The target was a GAF domain-containing protein from leotiomyceta, possibly a single domain of it.

Target sequence: MVHADASNFADGITKEDAYEQVLWQAEGLITDQRNWVCNLSNAASLLWHAYKSLESPSKDVNWAGFYVLDKSSQDPQLILGPFQGKVACQTIKFGKGVCGAAAATQETQLVRDVEEFPGHIACDGDSKSEIVVPIVVAQDDGSKKLVAIIDIDCAELNGFDEVDKAHLEQLAALLAKSCDW

Starting antibody Fv, numbered sequentially along each chain: VH: DVQLQESGPSLVKPSQTLSLTCSVTGDSISRAHWSWIRKFPGNRLEYMGYVASRGRARYNPSLKSRISITRDTSKNQYYLDLNSVTTEDTATYYCANNPLDYWGQGTLVTVSA VL: DIVLTQSPATLSVTPGNSVSLSCRASQSVGGFLHWYQQKSHESPRLLIKYVSLRASGIPSRFRGRGRGTRFRLSINSVETEDFGMYFCQQTKDGSVTFGGGTKLEIK

This is the structural model for those sequences.
């Protein structure tokens, strides 16, 4: 049973407590639900409202959501998935921008200042910091397949830190095992 | 398709400023980072620096005291100024986008008296 | 500064044979290792980005591998068009450096 108050966050909540609520609510929402459109849409909403409940710079998040593997493309690329924020780039080639670097390396990209990331590409011209977390699934042969990314942009420098990294990596692992990809 | 073209003098005297222009077509320079790279005689490549999407520049530390990379978004151009050149600055100069997917054709700049 | 050391400096090969080029970093570059080709009288061309991702239009005979500080570029069944210079590049943490290059030449 989904409650409308799942994305209500207390005034004065700390970032760590906000993420703990996101993870708790996401676990409840994904129980017996394997559709990635549904699960990523709910996760994007939880993340958006969590950031909007925090103080700056975290409050200045201006995009939060997902890109998913574009199965229709001959070349490795991602396509826009569920998100909160303004219209964004529709496709992202692997290796292009911060998102493409996360896809290619399968490692989290924690970027405190996009101007210091050599390959940055500005889909939203107002973004100053960004975190991108890969969602990978294990294959039968022991390799990992990149199925999606979590992408969160902030209009201020230093929007993200190791707390964001740790909790978003937990969310990525949860979504990886909970969705049919 | 993105295209980059270097322009500027092919001969510069020692102690002068080397100034080059990169003209970009097919994309806005305000959306990415844009680099200068040079290749010395003997095939050694040196990354010189870039200008970021919002205009901040970042430079190779070895050049920091005498390099400036700037841009003009209304002309879709970005620029290299290298002060106090010597004959050791003789090289082919390239402009390129980051992460260096598209390169200009390069322009040879000779520094000699 | 991250120093990239390429070996060998020159590699002579008969077309049809396979080769492997080495790039060693002085410290880990976290997957931010790229490969370029430069033929005579041409601009450098991106071959491989992020260790193993071929750039658009690059033939499958070019393959990259490695992790940490040790990386290799393989060219299976070298073609005459493959002769030229090969450079590795790292972009870790906004630091950008190139290796000294490997010249691939006809034996």
């Amino acid at each position: 049973m989904v409650h409308a108050d799942a994305s209500n966050f207390a005034d004065g909540i700390t970032k760590e407590d906000a993420y703990e609520q996101v993870l708790w609510q996401a676990e409840g929402l994904i129980t017996d639900q394997r559709n990635w459109v549904c699960n990523l849409s709910n996760a994007a909403s939880l993340l958006w409202h969590a950031y909007k409940s925090l103080e700056s710079p975290s409050k200045d998040v201006n995009w939060a959501g997902f890109y998913v593997l574009d199965k229709s493309s001959q070349d490795p690329q991602l396509i826009l998935g569920p998100f909160q924020g303004k219209v964004a780039c529709q496709t992202i080639k692997f290796g292009k921008g911060v998102c493409g670097a996360a896809a290619a390396t399968q490692e989290t990209q924690l970027v405190r200042d996009v101007e210091e990331f050599p390959g940055h590409i500005a889909c939203d011209g107002d973004s100053k910091s960004e975190i991108v977390v890969p969602i990978v699934v294990a294959q039968d042969d022991g390799s990992k397949k990149l199925v999606a990314i979590i992408d969160i942009d902030c209009a201020e420098l230093n929007g993200f830190d190791e707390v964001d990294k740790a909790h978003l990596e937990q969310l990525a692992a949860l979504l990886a095992k909970s969705c049919d990809w | 398709d993105v295209q980059l073209q270097e322009s500027g003098p092919s001969l510069v005297k020692p102690s002068q400023t080397l100034s080059l222009t990169c003209s970009v077509t097919g994309d806005s320079i305000s959306r990415a980072h844009w680099s200068w790279i040079r290749k010395f005689p003997g095939n050694r490549l040196e990354y010189m620096g870039y200008v970021a999407s919002r205009g901040r520049a970042r430079y190779n530390p070895s050049l920091k005291s005498r390099i400036s990379i700037t841009r003009d978004t209304s002309k879709n151009q970005y620029y290299l100024d290298l002060n106090s050149v010597t004959t050791e600055d003789t090289a082919t100069y390239y402009c390129a986008n980051n992460p260096l997917d598209y390169w200009g054709q390069g322009t040879l700049v000779t520094v000699s008296a | 500064d991250i120093v990239l050391t390429q070996s060998p400096a020159t590699l002579s090969v008969t077309p049809g044979n396979s080769v492997s080029l080495s790039c060693r970093a002085s410290q880990s570059v976290g997957g931010f290792l790229h490969w370029y080709q430069q033929k005579s009288h041409e601009s450098p061309r991106l071959l491989i980005k992020y260790v193993s991702l071929r750039a658009s239009g690059i033939p499958s005979r070019f393959r990259g591998r490695g992790r940490g500080t040790r990386f290799r570029l393989s060219i299976n069944s070298v073609e005459t068009e493959d002769f030229g210079m090969y450079f590795c590049q790292q972009t870790k943490d906004g630091s950008v450096t190139f290796g000294g290059g490997t010249k691939l030449e006809i034996k």

Every structure and binding outcome described here came from computation rather than experiment.

In the first step, light V96L appeared to improve predicted binding. The valine in CDR-L3 had only grazed target P118, whereas leucine rested against it. The extra carbon probably let the side chain reach the nonpolar proline ring and close a gap. The change was carried forward.

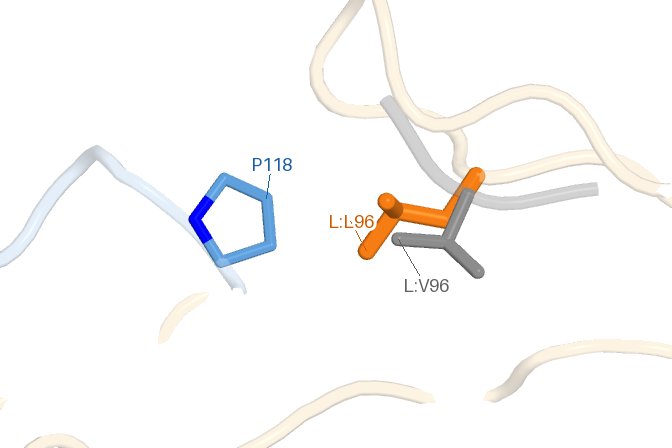
Light V96L is shown beside target P118, with the old side chain in gray, the new one in orange and the target in blue. Dashes in these pictures mark polar contacts in a single prediction; the text follows the consensus of the predictions, so the two can differ.

The binder carrying heavy Y50S was predicted to underperform the best design so far. This CDR-H2 tyrosine had hydrogen-bonded to the backbone of target E115 and lain against P118, but serine made no lasting contact. Heavy H33 and N98 also lost their packing against P118. New hydrogen bonds to E115 from heavy S53 and R56, and contact between the latter and target E116, evidently did not compensate. Serine retained a hydroxyl but probably lacked the reach to use it, so tyrosine stayed.

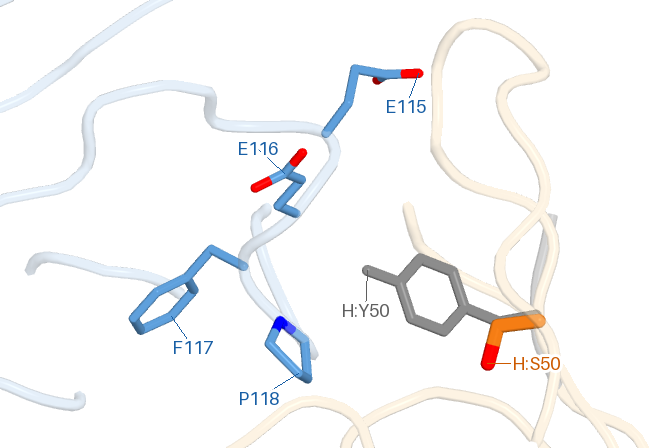
Heavy Y50S is shown with target E115, E116, F117 and P118.

With light G31K, modelled binding was likely to be better. Glycine in CDR-L1 had scarcely met target T105. Lysine hydrogen-bonded to the backbone of that helical residue and lay along both T105 and E107. A long side chain seemed to make use of surface that glycine could not reach, and its positive charge may have suited the nearby glutamate, although no salt bridge was seen. The lysine was retained.

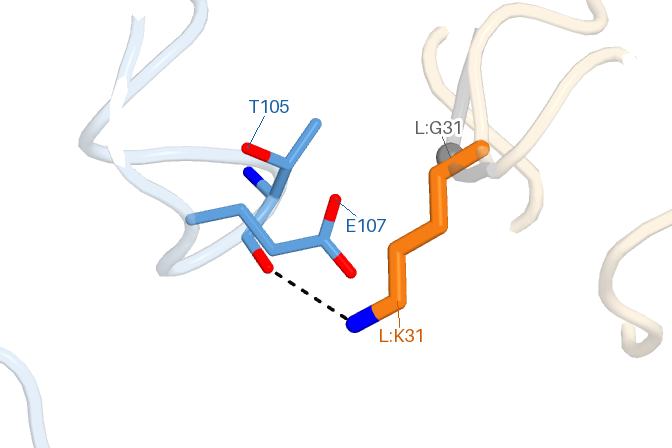
Light G31K is shown with target T105 and E107.

Heavy R58K was expected to match the best design so far. Arginine and lysine at this CDR-H2 position both leaned on target E116 and formed a salt bridge with it. One long, positive side chain apparently served as well as the other, and the change was not adopted.

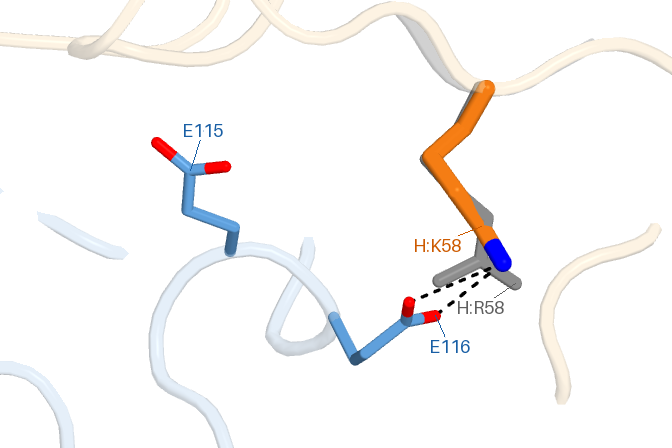
Heavy R58K is shown with target E115 and E116.

The computed verdict on heavy R58H was no change in binding. Histidine gave up the salt bridge but stayed against target E116 and added a hydrogen bond to the E115 backbone. The charge pair therefore seemed replaceable, at least by a residue that still covered E116. Arginine remained in place.

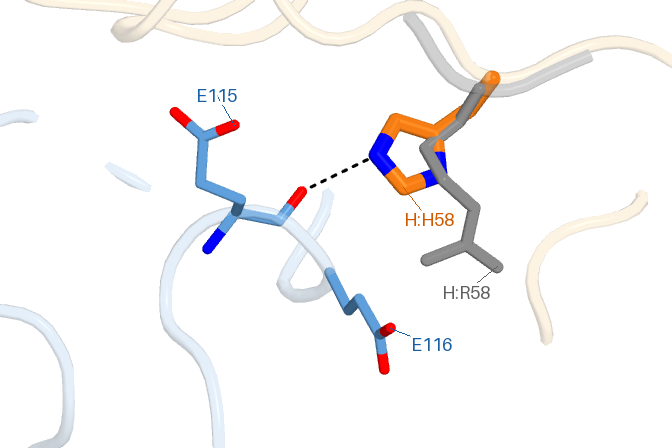
Heavy R58H is shown with target E115 and E116.

Heavy R56G appeared to have no effect on predicted binding. This CDR-H2 arginine had formed salt bridges with target D113 and E116, while glycine only brushed E115. Heavy R54 also lost its hydrogen bond to the backbone of target G125. However, heavy R58 picked up a salt bridge with D113, which suggested that a neighbouring arginine could cover for the missing one. The change was set aside.

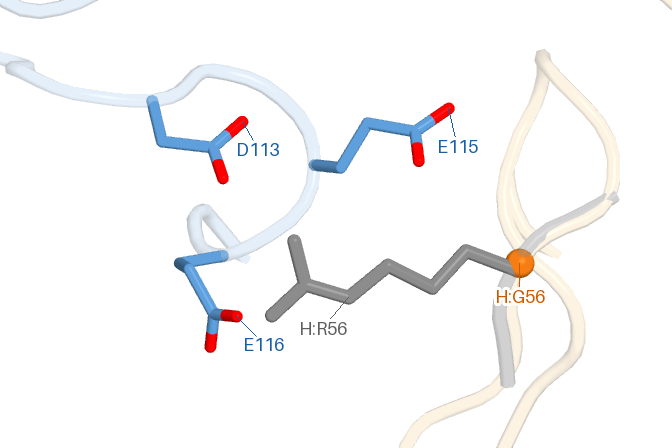
Heavy R56G is shown with target D113, E115 and E116.

The variant with heavy R54D bound less well in the model than the best design so far. From CDR-H2, arginine had hydrogen-bonded to the backbone of target G125, D126 and S127, and through its own backbone to E115. Aspartate lost these bonds and, while still touching E115, brought a negative charge close to it. Both the shorter reach and the repulsion probably contributed, despite new hydrogen bonds from heavy S53 to E115. Arginine was kept.

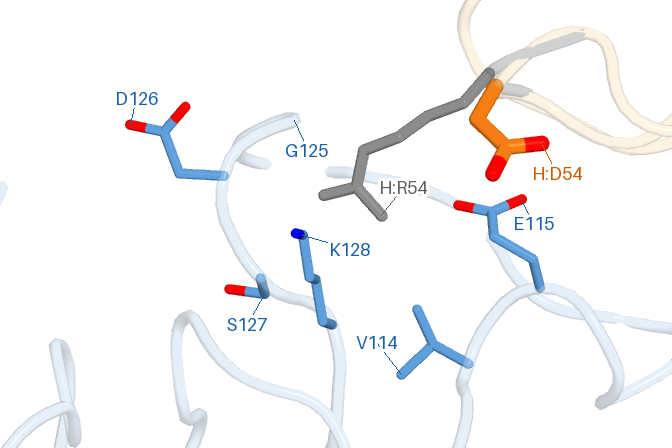
Heavy R54D is shown with target V114, E115, G125, D126, S127 and K128.

With light F32I, predicted binding was poorer. The CDR-L1 phenylalanine had rested against target F117, whereas isoleucine only skimmed T105 and Q109. Elsewhere, light K49 gained a hydrogen bond to the backbone of target G95, and heavy R54 lost one to that of D126. A branched aliphatic side chain may have fitted this space less well than a flat ring, and the change was dropped.

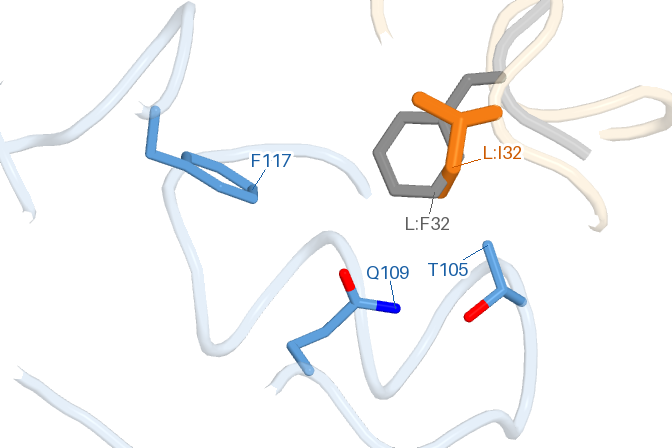
Light F32I is shown with target T105, Q109 and F117.

After light L53K, the best design so far was expected to remain the better binder by a wide margin. Leucine in CDR-L2 had nestled against target F94, but lysine lay against A104 instead. The large loss suggested that the hydrophobic contact with F94 mattered greatly and that a charged side chain was a poor substitute. Leucine was retained.

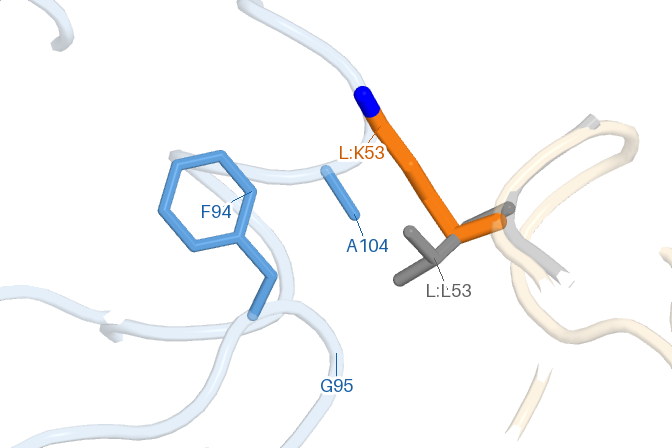
Light L53K is shown with target F94, G95 and A104.

For light T91V, the prediction was essentially no change. Threonine and valine are similar in shape, and each made only glancing contact with target P118 from CDR-L3, so the hydroxyl seemed to contribute little. Heavy R58 lost its salt bridge with target E116 without evident cost, consistent with the histidine result at that position. Threonine stayed.

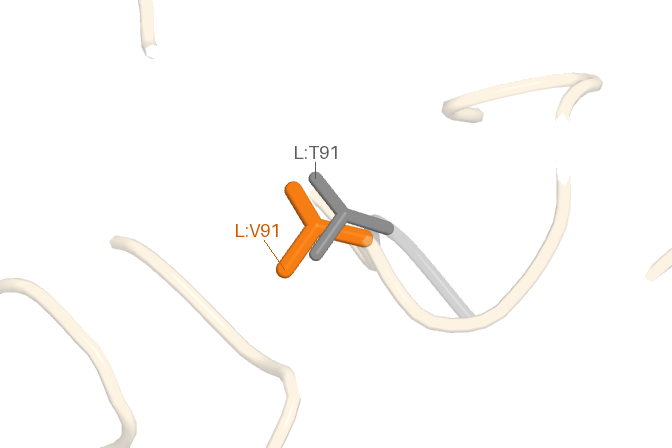
Light T91V is shown with no target residue close enough to be drawn.

Heavy A32Q + R58F + P99G appeared to improve modelled binding. In CDR-H1, alanine had only grazed target H120, while glutamine reached I121. Phenylalanine at heavy 58 traded the salt bridge with target E116 for packing against both E115 and E116. In CDR-H3, glycine touched target G119 as lightly as proline had, but the adjacent heavy N98 gained a hydrogen bond to the G119 backbone, perhaps because the loop was freer to adjust. Meanwhile, light F32 lost contact with target F117, and light K49 with G95. The gain could not be assigned to any single change, and all three were carried forward.

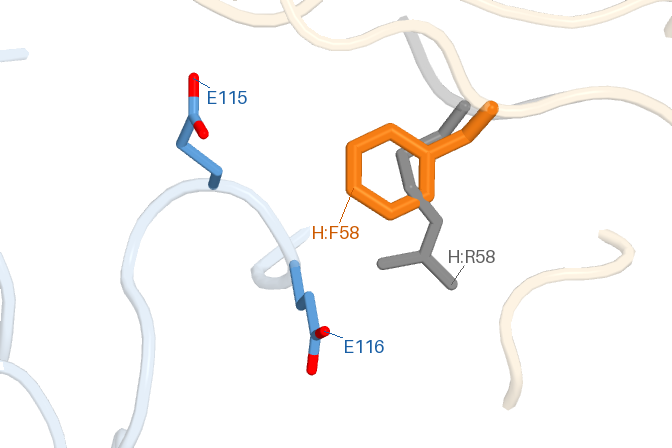
Heavy R58F is shown with target E115 and E116.

The binder carrying heavy Y50G was predicted to fall far short of the best design so far. Glycine made no sustained contact, so the hydrogen bond to the backbone of target E115 disappeared, as did the one between heavy N98 and target G119. Together with the serine result, this suggested that tyrosine both bonded to the target and supported its neighbours, roles that small residues could not fill. It was kept.

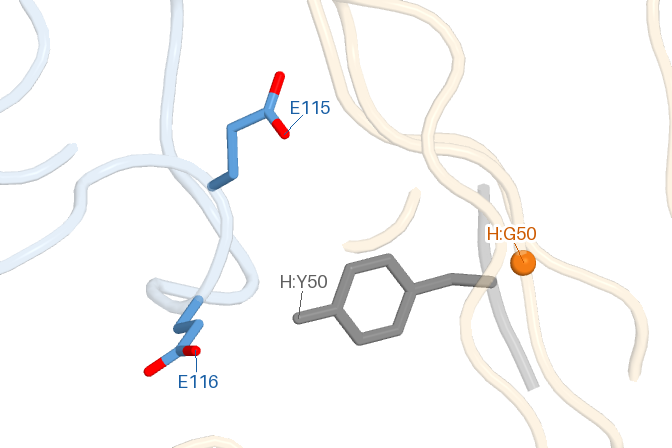
Heavy Y50G is shown with target E115 and E116.

With heavy Q32E, computed binding was comparable. Glutamate lay against target I121 just as glutamine had, implying that the contact depended more on side-chain length than on the amide or the charge. Glutamine remained.

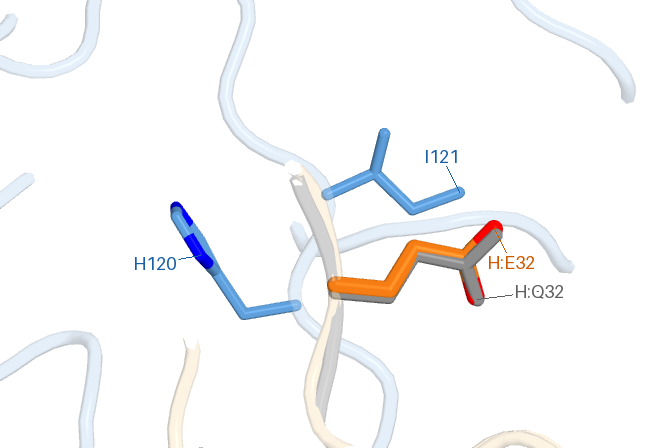
Heavy Q32E is shown with target H120 and I121.

Light F32H was expected to equal the best design so far. Phenylalanine had by then lost its contact with target F117, and both it and histidine only brushed Q109. Histidine may have been tolerated because it preserved a flat ring, but isoleucine had been tried in an earlier design, so the comparison was indirect. The change was not adopted.

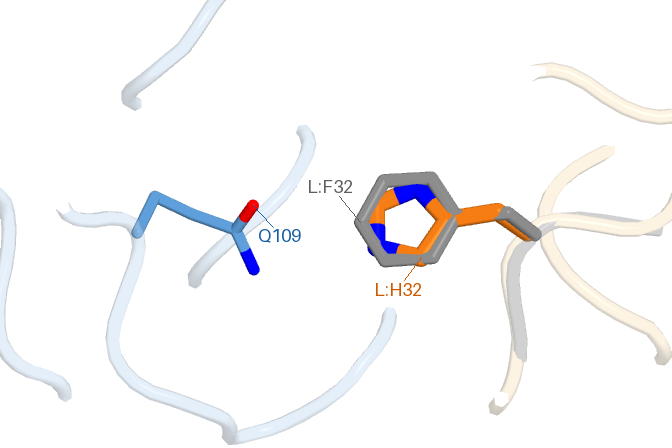
Light F32H is shown with target Q109.

The best design overall combined light V96L + G31K with heavy A32Q + R58F + P99G. It was predicted to bind far better than the starting design, and its interface was modelled with confidence.

Final sequence: VH: DVQLQESGPSLVKPSQTLSLTCSVTGDSISRQHWSWIRKFPGNRLEYMGYVASRGRAFYNPSLKSRISITRDTSKNQYYLDLNSVTTEDTATYYCANNGLDYWGQGTLVTVSA VL: DIVLTQSPATLSVTPGNSVSLSCRASQSVGKFLHWYQQKSHESPRLLIKYVSLRASGIPSRFRGRGRGTRFRLSINSVETEDFGMYFCQQTKDGSLTFGGGTKLEIK

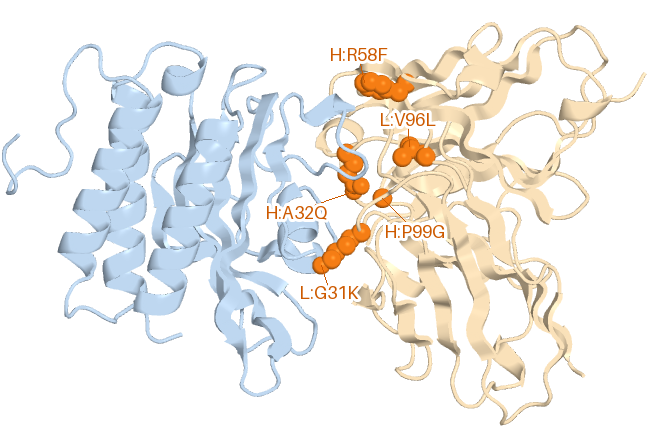
The whole final complex is shown with the target in pale blue, the binder in pale orange and the side chains that differ from the start as orange spheres.

Overall, the predictions favored nonpolar contact at target F94 and P118, supplied by leucines at light 53 and 96. They also favored long side chains able to hydrogen-bond to the target backbone: tyrosine at heavy 50 for E115, arginine at heavy 54 for the G125 to S127 loop, and lysine at light 31 for T105. Heavy H33 and N98 and light Y50 lined the interface too, and heavy D101 and light R67 paired with target K96 and E107, but these positions were never varied.

The salt bridges from heavy 56 and 58 seemed individually dispensable. Heavy 58 accepted basic or aromatic side chains against target E116, heavy 32 accepted glutamine or glutamate against I121, and light 32 seemed best served by a ring. The predictions argued against a small residue at heavy 50, lysine at light 53, an acidic residue at heavy 54 beside target E115, and isoleucine at light 32.